The nanobody covers a face of its target made mostly of beta strands, where exposed hydrophobic side chains lie among basic, acidic and polar ones. The target is a SUI1 domain-containing protein from Dinophyceae, possibly just one domain of it.

Target sequence: MDFAGFEGGGGFDKSDADSNKVHIRMQQRNGRKSWTTVAGFPESVRLPKTGTVLAVDFDKILRALKKTFKTNGVLIKDAEHGSVIQLQGDIRKEVAEFLIEVTAIITKDKVMVHGA

Starting nanobody: QVQLQESGGGSVQAGGSLRLSCVASGSLSSFLFLDWYRQAPGKQRELVAGIASDGDIDYGDFVKGRFTISRDNAKNTVYLQMDSLKPEDTAVYYCAALRYRTERPNRRYWGHGTQVTVSS

The predicted pose of the binder on its target:
Amino acid sequence: MDFAGFEGGGGFDKSDADSNKVHIRMQQRNGRKSWTTVAGFPESVRLPKTGTVLAVDFDKILRALKKTFKTNGVLIKDAEHGSVIQLQGDIRKEVAEFLIEVTAIITKDKVMVHGA
Amino acid sequence: QVQLQESGGGSVQAGGSLRLSCVASGSLSSFLFLDWYRQAPGKQRELVAGIASDGDIDYGDFVKGRFTISRDNAKNTVYLQMDSLKPEDTAVYYCAALRYRTERPNRRYWGHGTQVTVSS
């Protein structure tokens, strides 16, 4: 089951900037409820062997996250910031592990989990 | 830049109603949170009501069912319907929006505020 793949080897260099990283944050409104946001997904990924570009299926990723973590979530599309997945609860670590290990659409070095 | 402009404030007798509006310069769908805050003289700013992008709604404990937050995405407008107003509700009411930013910390934008005065 393929959600998408990343081309290996290029993730950190200065020519690619932070646009190659997925950012996972926690956001609170008033200290009582928390949300986890996942942003910075590329709209498409390049397969390592063929160079073929495949579109990332954000709706499929969102559905899998909601089912796996039994929580509510939405996909936010923003012309400046791209697609953002928002989930209820503080599940930053769990989401990172899911994206890296289960979906395999991103490697650990391309994920930033922001704390505090 | 995001701009937020409140309207609908004014003076009303206790027990009365007001409807506040907040118009955003950009699409409401780009914000994580759309909130109303208030600040009375000598007090800290406090959450009145908020609506998250997933539709989750939260109210300050003092609201006790008297206020209702809503939005109209086609008009880029957030509303606060305030019923059964009390003198204690006298404050400047602020619209606020939290916008996601991928590579930078999320940013909260504030409107200029609208005065609500409730006389006994």
């Amino acid at each position: 089951m393929d959600f998408a793949g990343f081309e290996g080897g290029g993730g950190f260099d200065k020519s690619d900037a932070d646009s190659n990283k997925v950012h996972i944050r926690m956001q609170q409104r008033n200290g009582r409820k928390s949300w986890t946001t996942v942003a910075g997904f590329p709209e498409s990924v390049r397969l390592p062997k063929t160079g073929t570009v495949l579109a990332v299926d954000f709706d499929k990723i969102l559905r899998a996250l909601k089912k796996t973590f039994k929580t509510n979530g939405v996909l936010i599309k923003d012309a400046e910031h791209g697609s953002v997945i928002q989930l209820q609860g503080d599940i930053r670590k769990e989401v990172a592990e899911f994206l890296i290990e289960v979906t395999a659409i991103i490697t650990k070095d391309k994920v930033m989990v922001h704390g505090a | 830049q995001v701009q937020l402009q409140e309207s609908g404030g004014g003076s009303v007798q206790a027990g009365g109603s007001l409807r506040l509006s907040c118009v955003a310069s950009g699409s409401l769908s780009s914000f994580l949170f759309l909130d109303w805050y208030r600040q009375a003289p000598g007090k800290q700013r406090e959450l009145v009501a908020g609506i998250a992008s997933d539709g989750d709604i939260d109210y300050g404990d003092f609201v006790k069912g008297r206020f209702t937050i809503s939005r109209d995405n086609a008009k880029n407008t957030v509303y606060l319907q305030m019923d059964s107003l009390k003198p204690e509700d006298t404050a400047v009411y602020y619209c606020a929006a939290l916008r996601y930013r991928t590579e930078r910390p999320n940013r909260r934008y504030w409107g200029h505020g609208t005065q609500v005065t409730v006389s006994s």

Numbering is sequential along each chain, with no antibody scheme. All structures here are computed, and each outcome is a prediction based on the modelled interface, with nothing measured. Each step makes substitutions in the parent, meaning the best design so far.

## Step 1: S53->D

S53->D, in CDR2, is predicted to diminish binding sharply. The serine lies against target I76 and hydrogen-bonds to target Q86, while the aspartate variant cannot be placed reliably. A larger, charged group is probably hard to accommodate beside isoleucine, which offers nothing to replace the water it would lose.

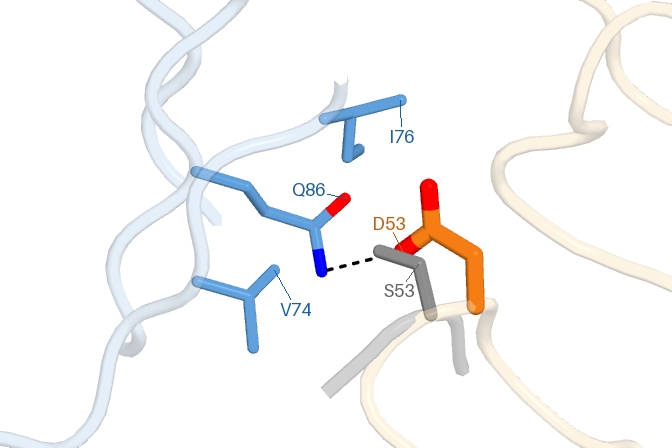
S53->D with target V74, I76 and Q86; close-ups show the old side chain in gray, the new one in orange and target residues in blue. In every panel, a dashed line is a polar contact in that particular model; only those that persist from model to model count as bonds in the text.

## Step 2: F33->Q

For F33->Q in CDR1, the predicted effect is strongly negative. The phenylalanine rests on target Q27, Q28, R29 and W35, and with glutamine no dependable binding mode emerges. A flexible amide is presumably a poor stand-in for a flat ring that can cover both tryptophan and the nonpolar stems of its neighbours.

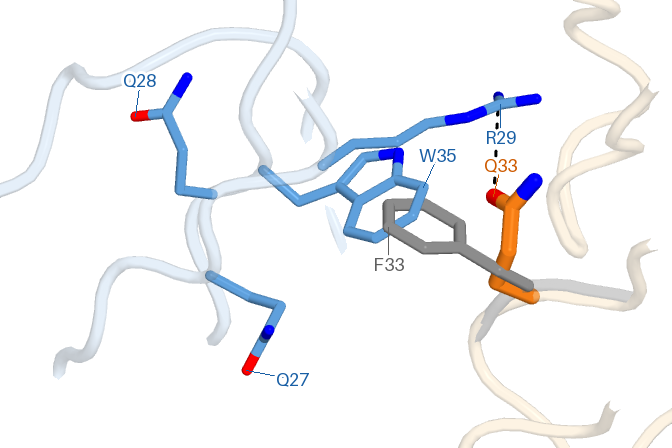
F33->Q beside target Q27, Q28, R29 and W35.

## Step 3: I57->K

I57->K in CDR2 comes out about level in the prediction. Both side chains only graze target R29 and K33, which may be why the added positive charge is tolerated. Elsewhere, binder E103 loses touch with target D18. The parent stays.

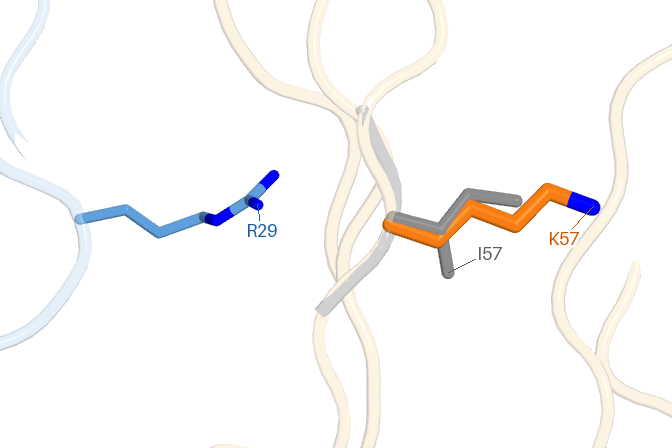
I57->K with target R29.

## Step 4: Y100->D

Y100->D, in CDR3, is expected to hurt. The tyrosine covers target T37, A39 and V84, a largely nonpolar patch, and the variant's position on the target is uncertain. Aspartate is likely too short and too polar to cover that surface.

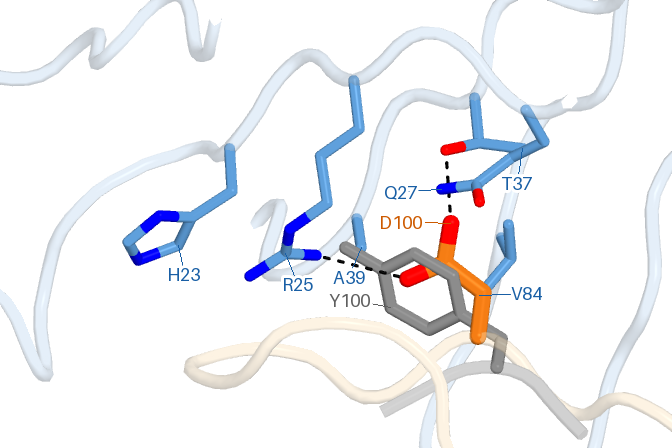
Y100->D among target H23, R25, Q27, T37, A39 and V84.

## Step 5: E103->G

E103->G in CDR3 comes out ahead in the prediction and becomes the parent. The glutamate sits against target D18 and hydrogen-bonds to the backbone of target S19, whereas glycine merely brushes target R25. Binder T102 also trades its backbone hydrogen bond to R25 for hydrogen bonds to target H81. Removing a bulky acid from beside another acid plausibly relieves crowding and repulsion, letting the loop resettle.

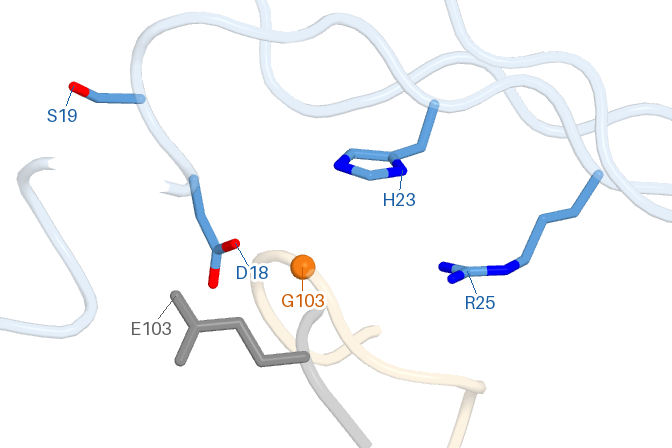
E103->G near target D18, S19, H23 and R25.

## Step 6: S53->D

On the parent carrying G103, S53->D has a large negative predicted effect. Serine still meets target I76 and Q86, and aspartate again leaves the complex without a credible arrangement. The CDR3 change evidently does not make this CDR2 site more welcoming.

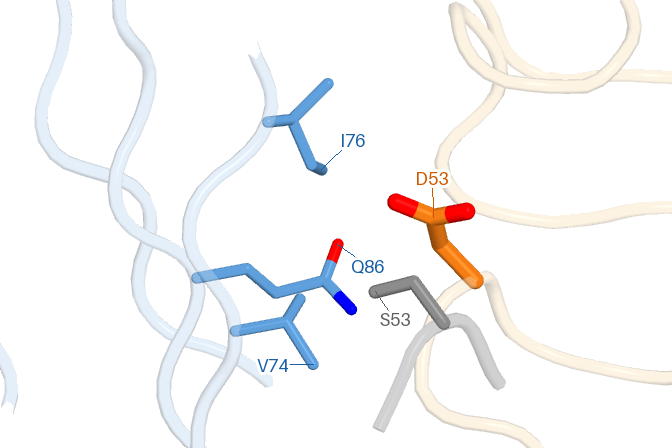
S53->D with target V74, I76 and Q86.

## Step 7: G50->T

G50->T in CDR2 is predicted to diminish binding. Glycine hardly reaches target R29, while threonine presses against it. R29 then loses its salt bridge with binder D35 and forms one with binder D56. The space left by glycine may be what allows the arginine to sit in its preferred position, so filling it need not be a gain.

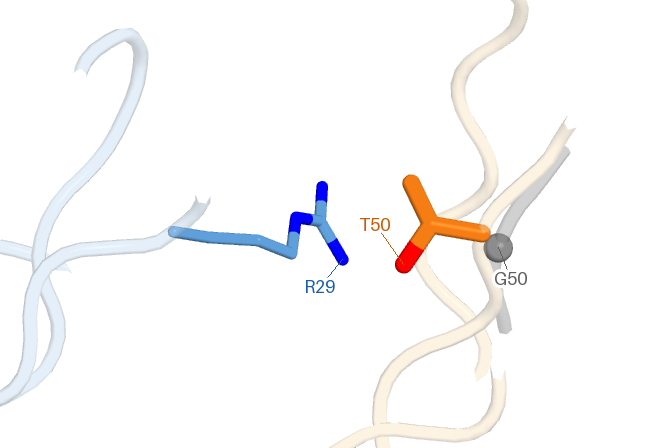
G50->T next to target R29.

## Step 8: R101->T

R101->T in CDR3 is expected to make little difference, and is not kept. Arginine leans on target H81, and threonine scarcely does. Binder T102 loses its hydrogen bonds to H81 as the backbone of binder Y100 gains one, suggesting that the loop has more than one way to hold this histidine.

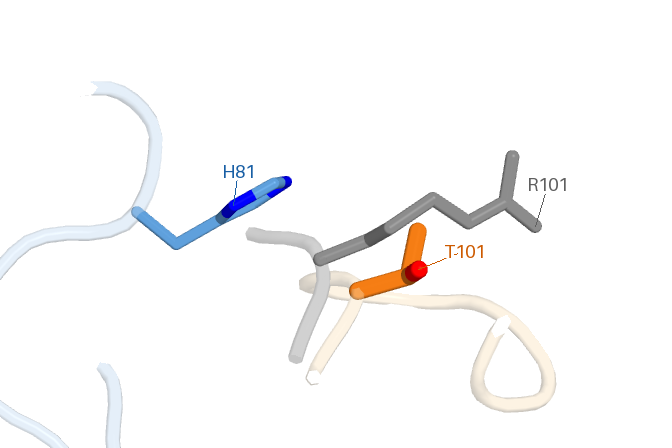
R101->T beside target H81.

## Step 9: L32->F and R99->D

Together, L32->F in CDR1 and R99->D in CDR3 fall far behind in the prediction. Leucine contacts target T37, I76 and Q86; phenylalanine keeps T37 and Q86 but swaps I76 for Q27. The arginine's salt bridges to target D78 and E80 vanish, and aspartate finds no lasting partner. Binder S53 also leaves target I76, and binder Y100 leaves target A39. Either an oversized ring or an acid facing acids could be responsible, and this pair cannot separate them.

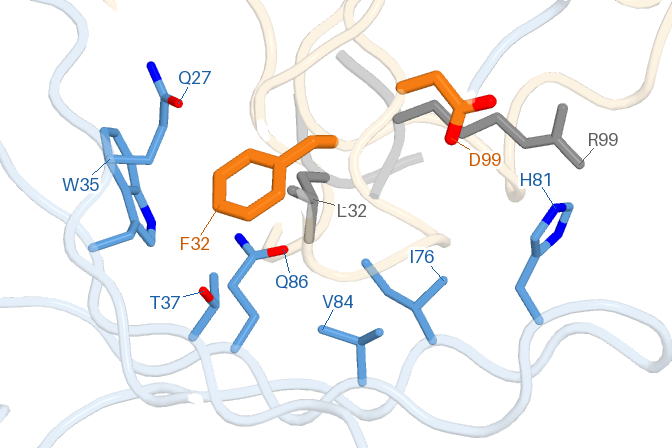
L32->F and R99->D with target Q27, W35, T37, I76, H81, V84 and Q86.

## Step 10: D54->T and P105->G

D54->T in CDR2, combined with P105->G in CDR3, is predicted to boost binding, and both carry forward. Aspartate hydrogen-bonds to target W35 and Q88 and touches V74; threonine instead nestles against W35, G73 and V74. Proline has no persistent contact, and glycine only skims target D16 and R25.

The nanobody shifts on the target: binder Y100 gains a hydrogen bond to target D16, binder D58 reaches target K33, and binder N106 loses its hydrogen bond to target Q27. Threonine's methyl group may suit the nonpolar patch, and glycine may loosen CDR3, but neither can be credited alone.

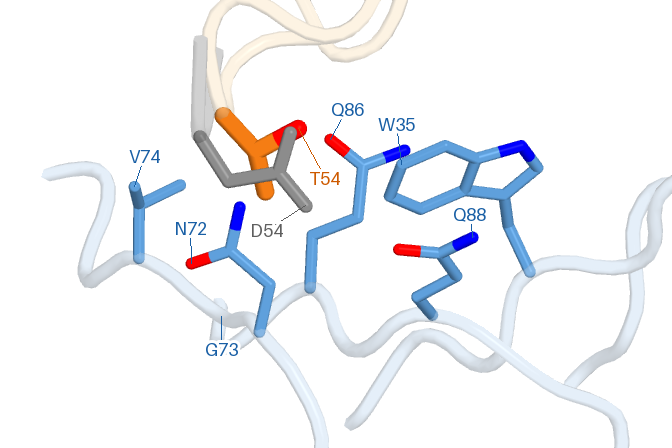
D54->T with target W35, N72, G73, V74, Q86 and Q88.

## Step 11: Y100->E

Y100->E in CDR3 is expected to hurt badly. Tyrosine now hydrogen-bonds to target D16 and lies against D16, A39, H81 and V84. Glutamate keeps A39 and V84 and gains a salt bridge to target R25, but gives up D16 and H81, while binder L32 and L98 lose contacts too. Along with step 4, this suggests that the site prefers a broad ring to an acid, even one that finds a charged partner.

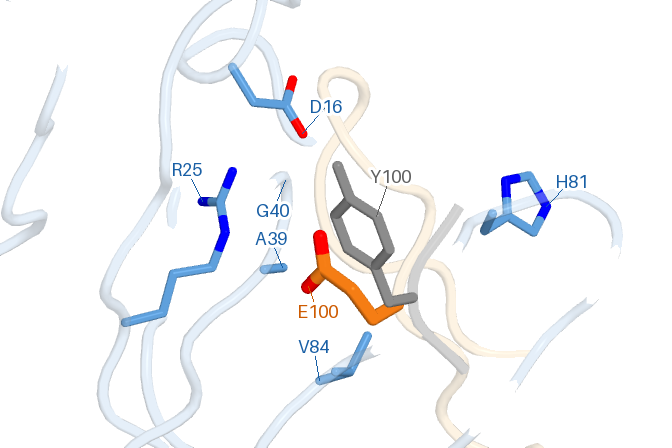
Y100->E among target D16, R25, A39, G40, H81 and V84.

## Step 12: F31->L

The predicted effect of F31->L in CDR1 is large and negative. Either residue makes only glancing contact with target I76, so direct contacts do not explain it. However, binder L32 pulls away from target I76 and Q86, and binder S53 loses its hydrogen bond to Q86. The phenylalanine may support the loop shape that positions these residues.

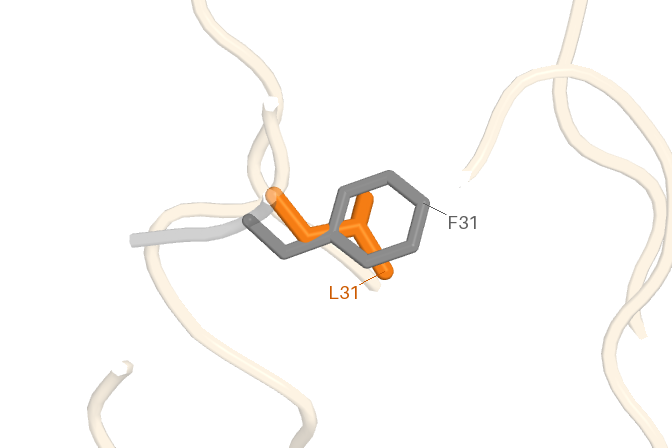
F31->L, with no target residue close enough to be drawn.

## Step 13: G103->F

G103->F in CDR3 lands well behind the parent in the prediction. Glycine passes lightly by target S15, D16 and A17, and the phenylalanine variant yields no trustworthy complex. Since glycine also beats glutamate here, the loop probably needs the clearance or backbone freedom that comes with having no side chain.

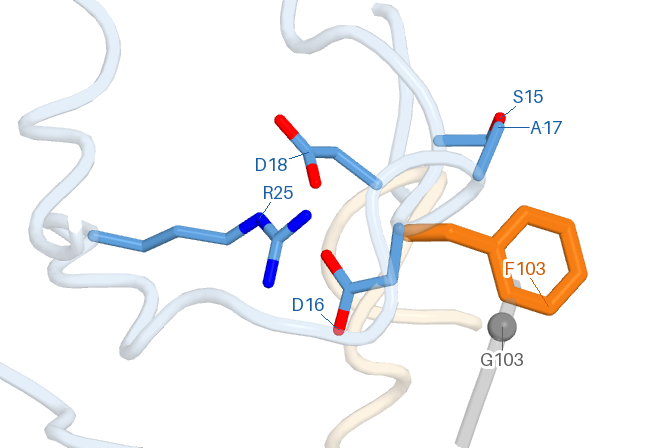
G103->F laid onto the parent's pose, with target S15, D16, A17, D18 and R25.

## Step 14: I57->L

With I57->L in CDR2, predicted binding is essentially unchanged, so the parent stands. Isoleucine is at the fringe of target K33, and the leucine variant hydrogen-bonds to it through its backbone. Binder D56 exchanges its K33 salt bridge for a hydrogen bond to target N72, and binder D58 pairs with target R29. These polar contacts look interchangeable.

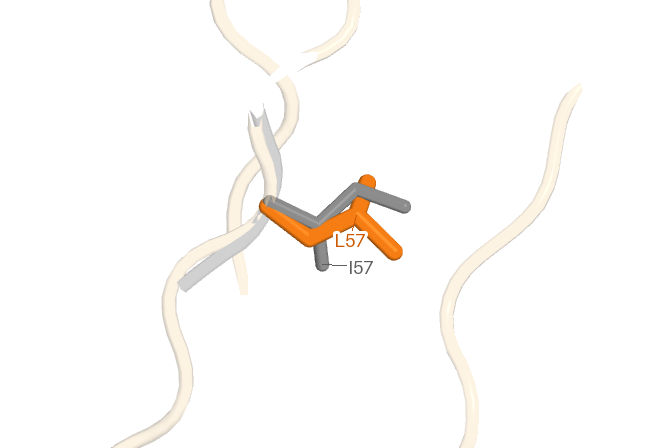
I57->L, with no target residue near enough to appear.

## Step 15: D56->Y

D56->Y in CDR2 is predicted to diminish binding greatly. Aspartate forms a salt bridge with target K33 and rests on target W35; with tyrosine, the docking is unresolved. Step 14 loses that bridge without cost, so the likelier problem is the ring's bulk or the removal of negative charge from a basic region.

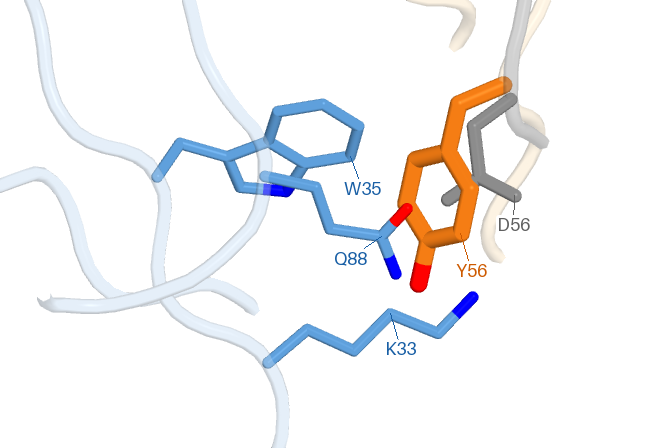
D56->Y laid onto the parent's pose, with target K33, W35 and Q88.

## Step 16: G50->D and I57->L

The CDR2 pair G50->D and I57->L comes out behind in the prediction. Aspartate forms a salt bridge with target R29, which glycine only approaches, while residue 57 stays marginal and binder D58 loses its packing on target K33. I57->L alone is neutral on this parent, which points to G50->D. As with threonine, a side chain here seems to intrude, even with a complementary charge.

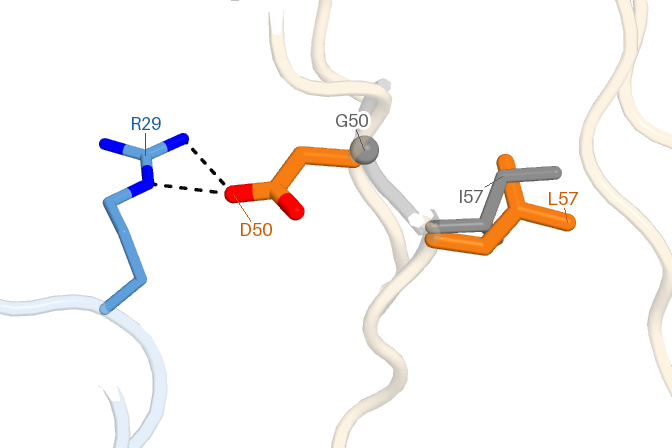
G50->D and I57->L with target R29.

## Step 17: S53->G

S53->G in CDR2 is expected to help, and it joins the parent. Serine's contact with target I76 goes, but glycine hydrogen-bonds to target Q86 through its backbone, as does binder T54. Binder S30 gains target D78, binder L32 moves from target T37 and Q86 toward V84, and the salt bridge from binder D56 to target K33 opens. Given how aspartate fares, a minimal residue probably lets the loop's backbone settle against this strand.

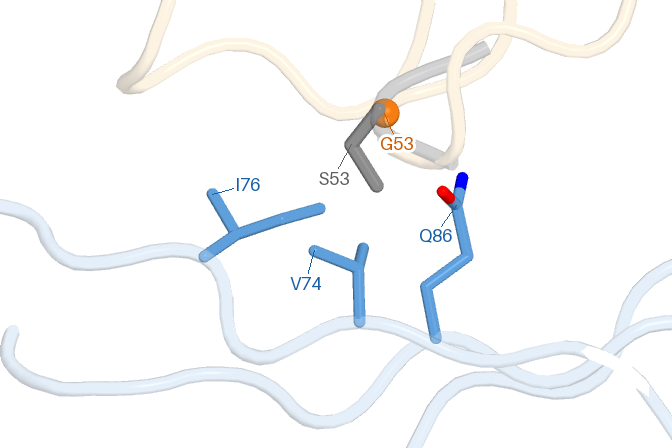
S53->G with target V74, I76 and Q86.

## Step 18: N106->F and R108->L

For N106->F with R108->L, both in CDR3, the predicted effect is heavily negative. Asparagine only brushes target R25 and Q27, while phenylalanine lies against R25 and T37. Arginine has a salt bridge to target E7, though it sits near the like-charged target R29; leucine instead touches target F3 and F6. Binder S30, Y59 and L98 lose contacts elsewhere. The new hydrophobic contacts apparently fail to repay these losses, but the blame cannot be assigned to either substitution.

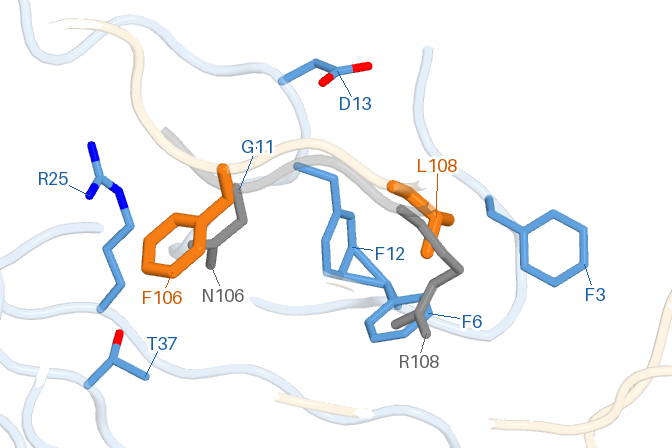
N106->F and R108->L with target F3, F6, G11, F12, D13, R25 and T37.

## Step 19: R101->E

R101->E in CDR3 is predicted to leave binding about where it is, and the parent is retained. Glutamate rests on target H81 as arginine does. Binder L98 leaves target Q27, and binder R99 loses its salt bridges to target D78 and E80, so those bridges may matter less than step 9 might suggest.

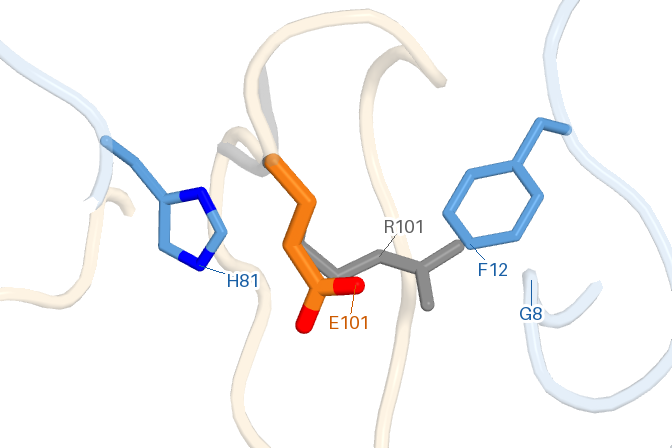
R101->E near target G8, F12 and H81.

## The resulting design

The best design is the one from step 17, carrying S53->G, D54->T, E103->G and P105->G. It comes out far ahead of the start in the prediction, with a confidently modelled interface.

Final nanobody: QVQLQESGGGSVQAGGSLRLSCVASGSLSSFLFLDWYRQAPGKQRELVAGIAGTGDIDYGDFVKGRFTISRDNAKNTVYLQMDSLKPEDTAVYYCAALRYRTGRGNRRYWGHGTQVTVSS

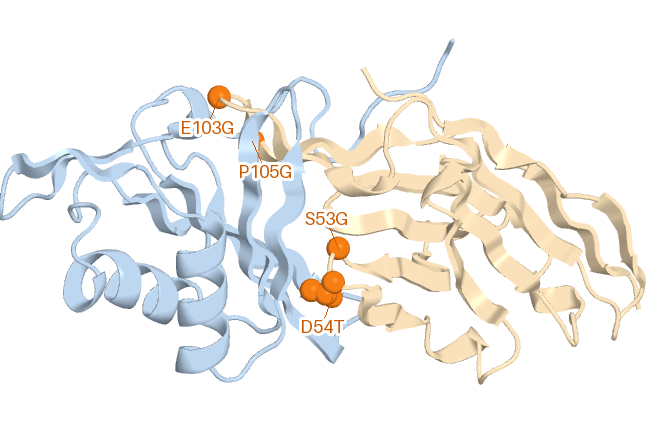
The whole final complex, with the target in pale blue, the binder in pale orange and side chains that differ from the start as orange spheres.

## What this target wants

The predictions favor aromatic cover on the target's strands: binder F33 over Q27, R29 and W35, and binder Y100 over A39 and V84. They also favor keeping binder F31, probably as support for CDR1, where L32 meets target I76 and V84.

Glycine is preferred at binder positions 50, 53 and 103, apparently leaving room for target R29, the strand bearing Q86, and the stretch around D16. Binder T54 fits against target W35 and V74, though its predicted benefit is shared with G105.

Around this core, binder D35, D56, D58 and D61 face the target's basic R29, R32 and K33, while binder R99 and R108 face its acidic D78, E80 and E7. Individual salt bridges can come and go, and binder positions 57 and 101 tolerate each replacement tried.

The predictions argue against acids at binder 53 or 100, glutamine at 33, bulky rings at 56 or 103, and filling the space at 50. A new salt bridge is not enough when the substitution spoils the fit around it.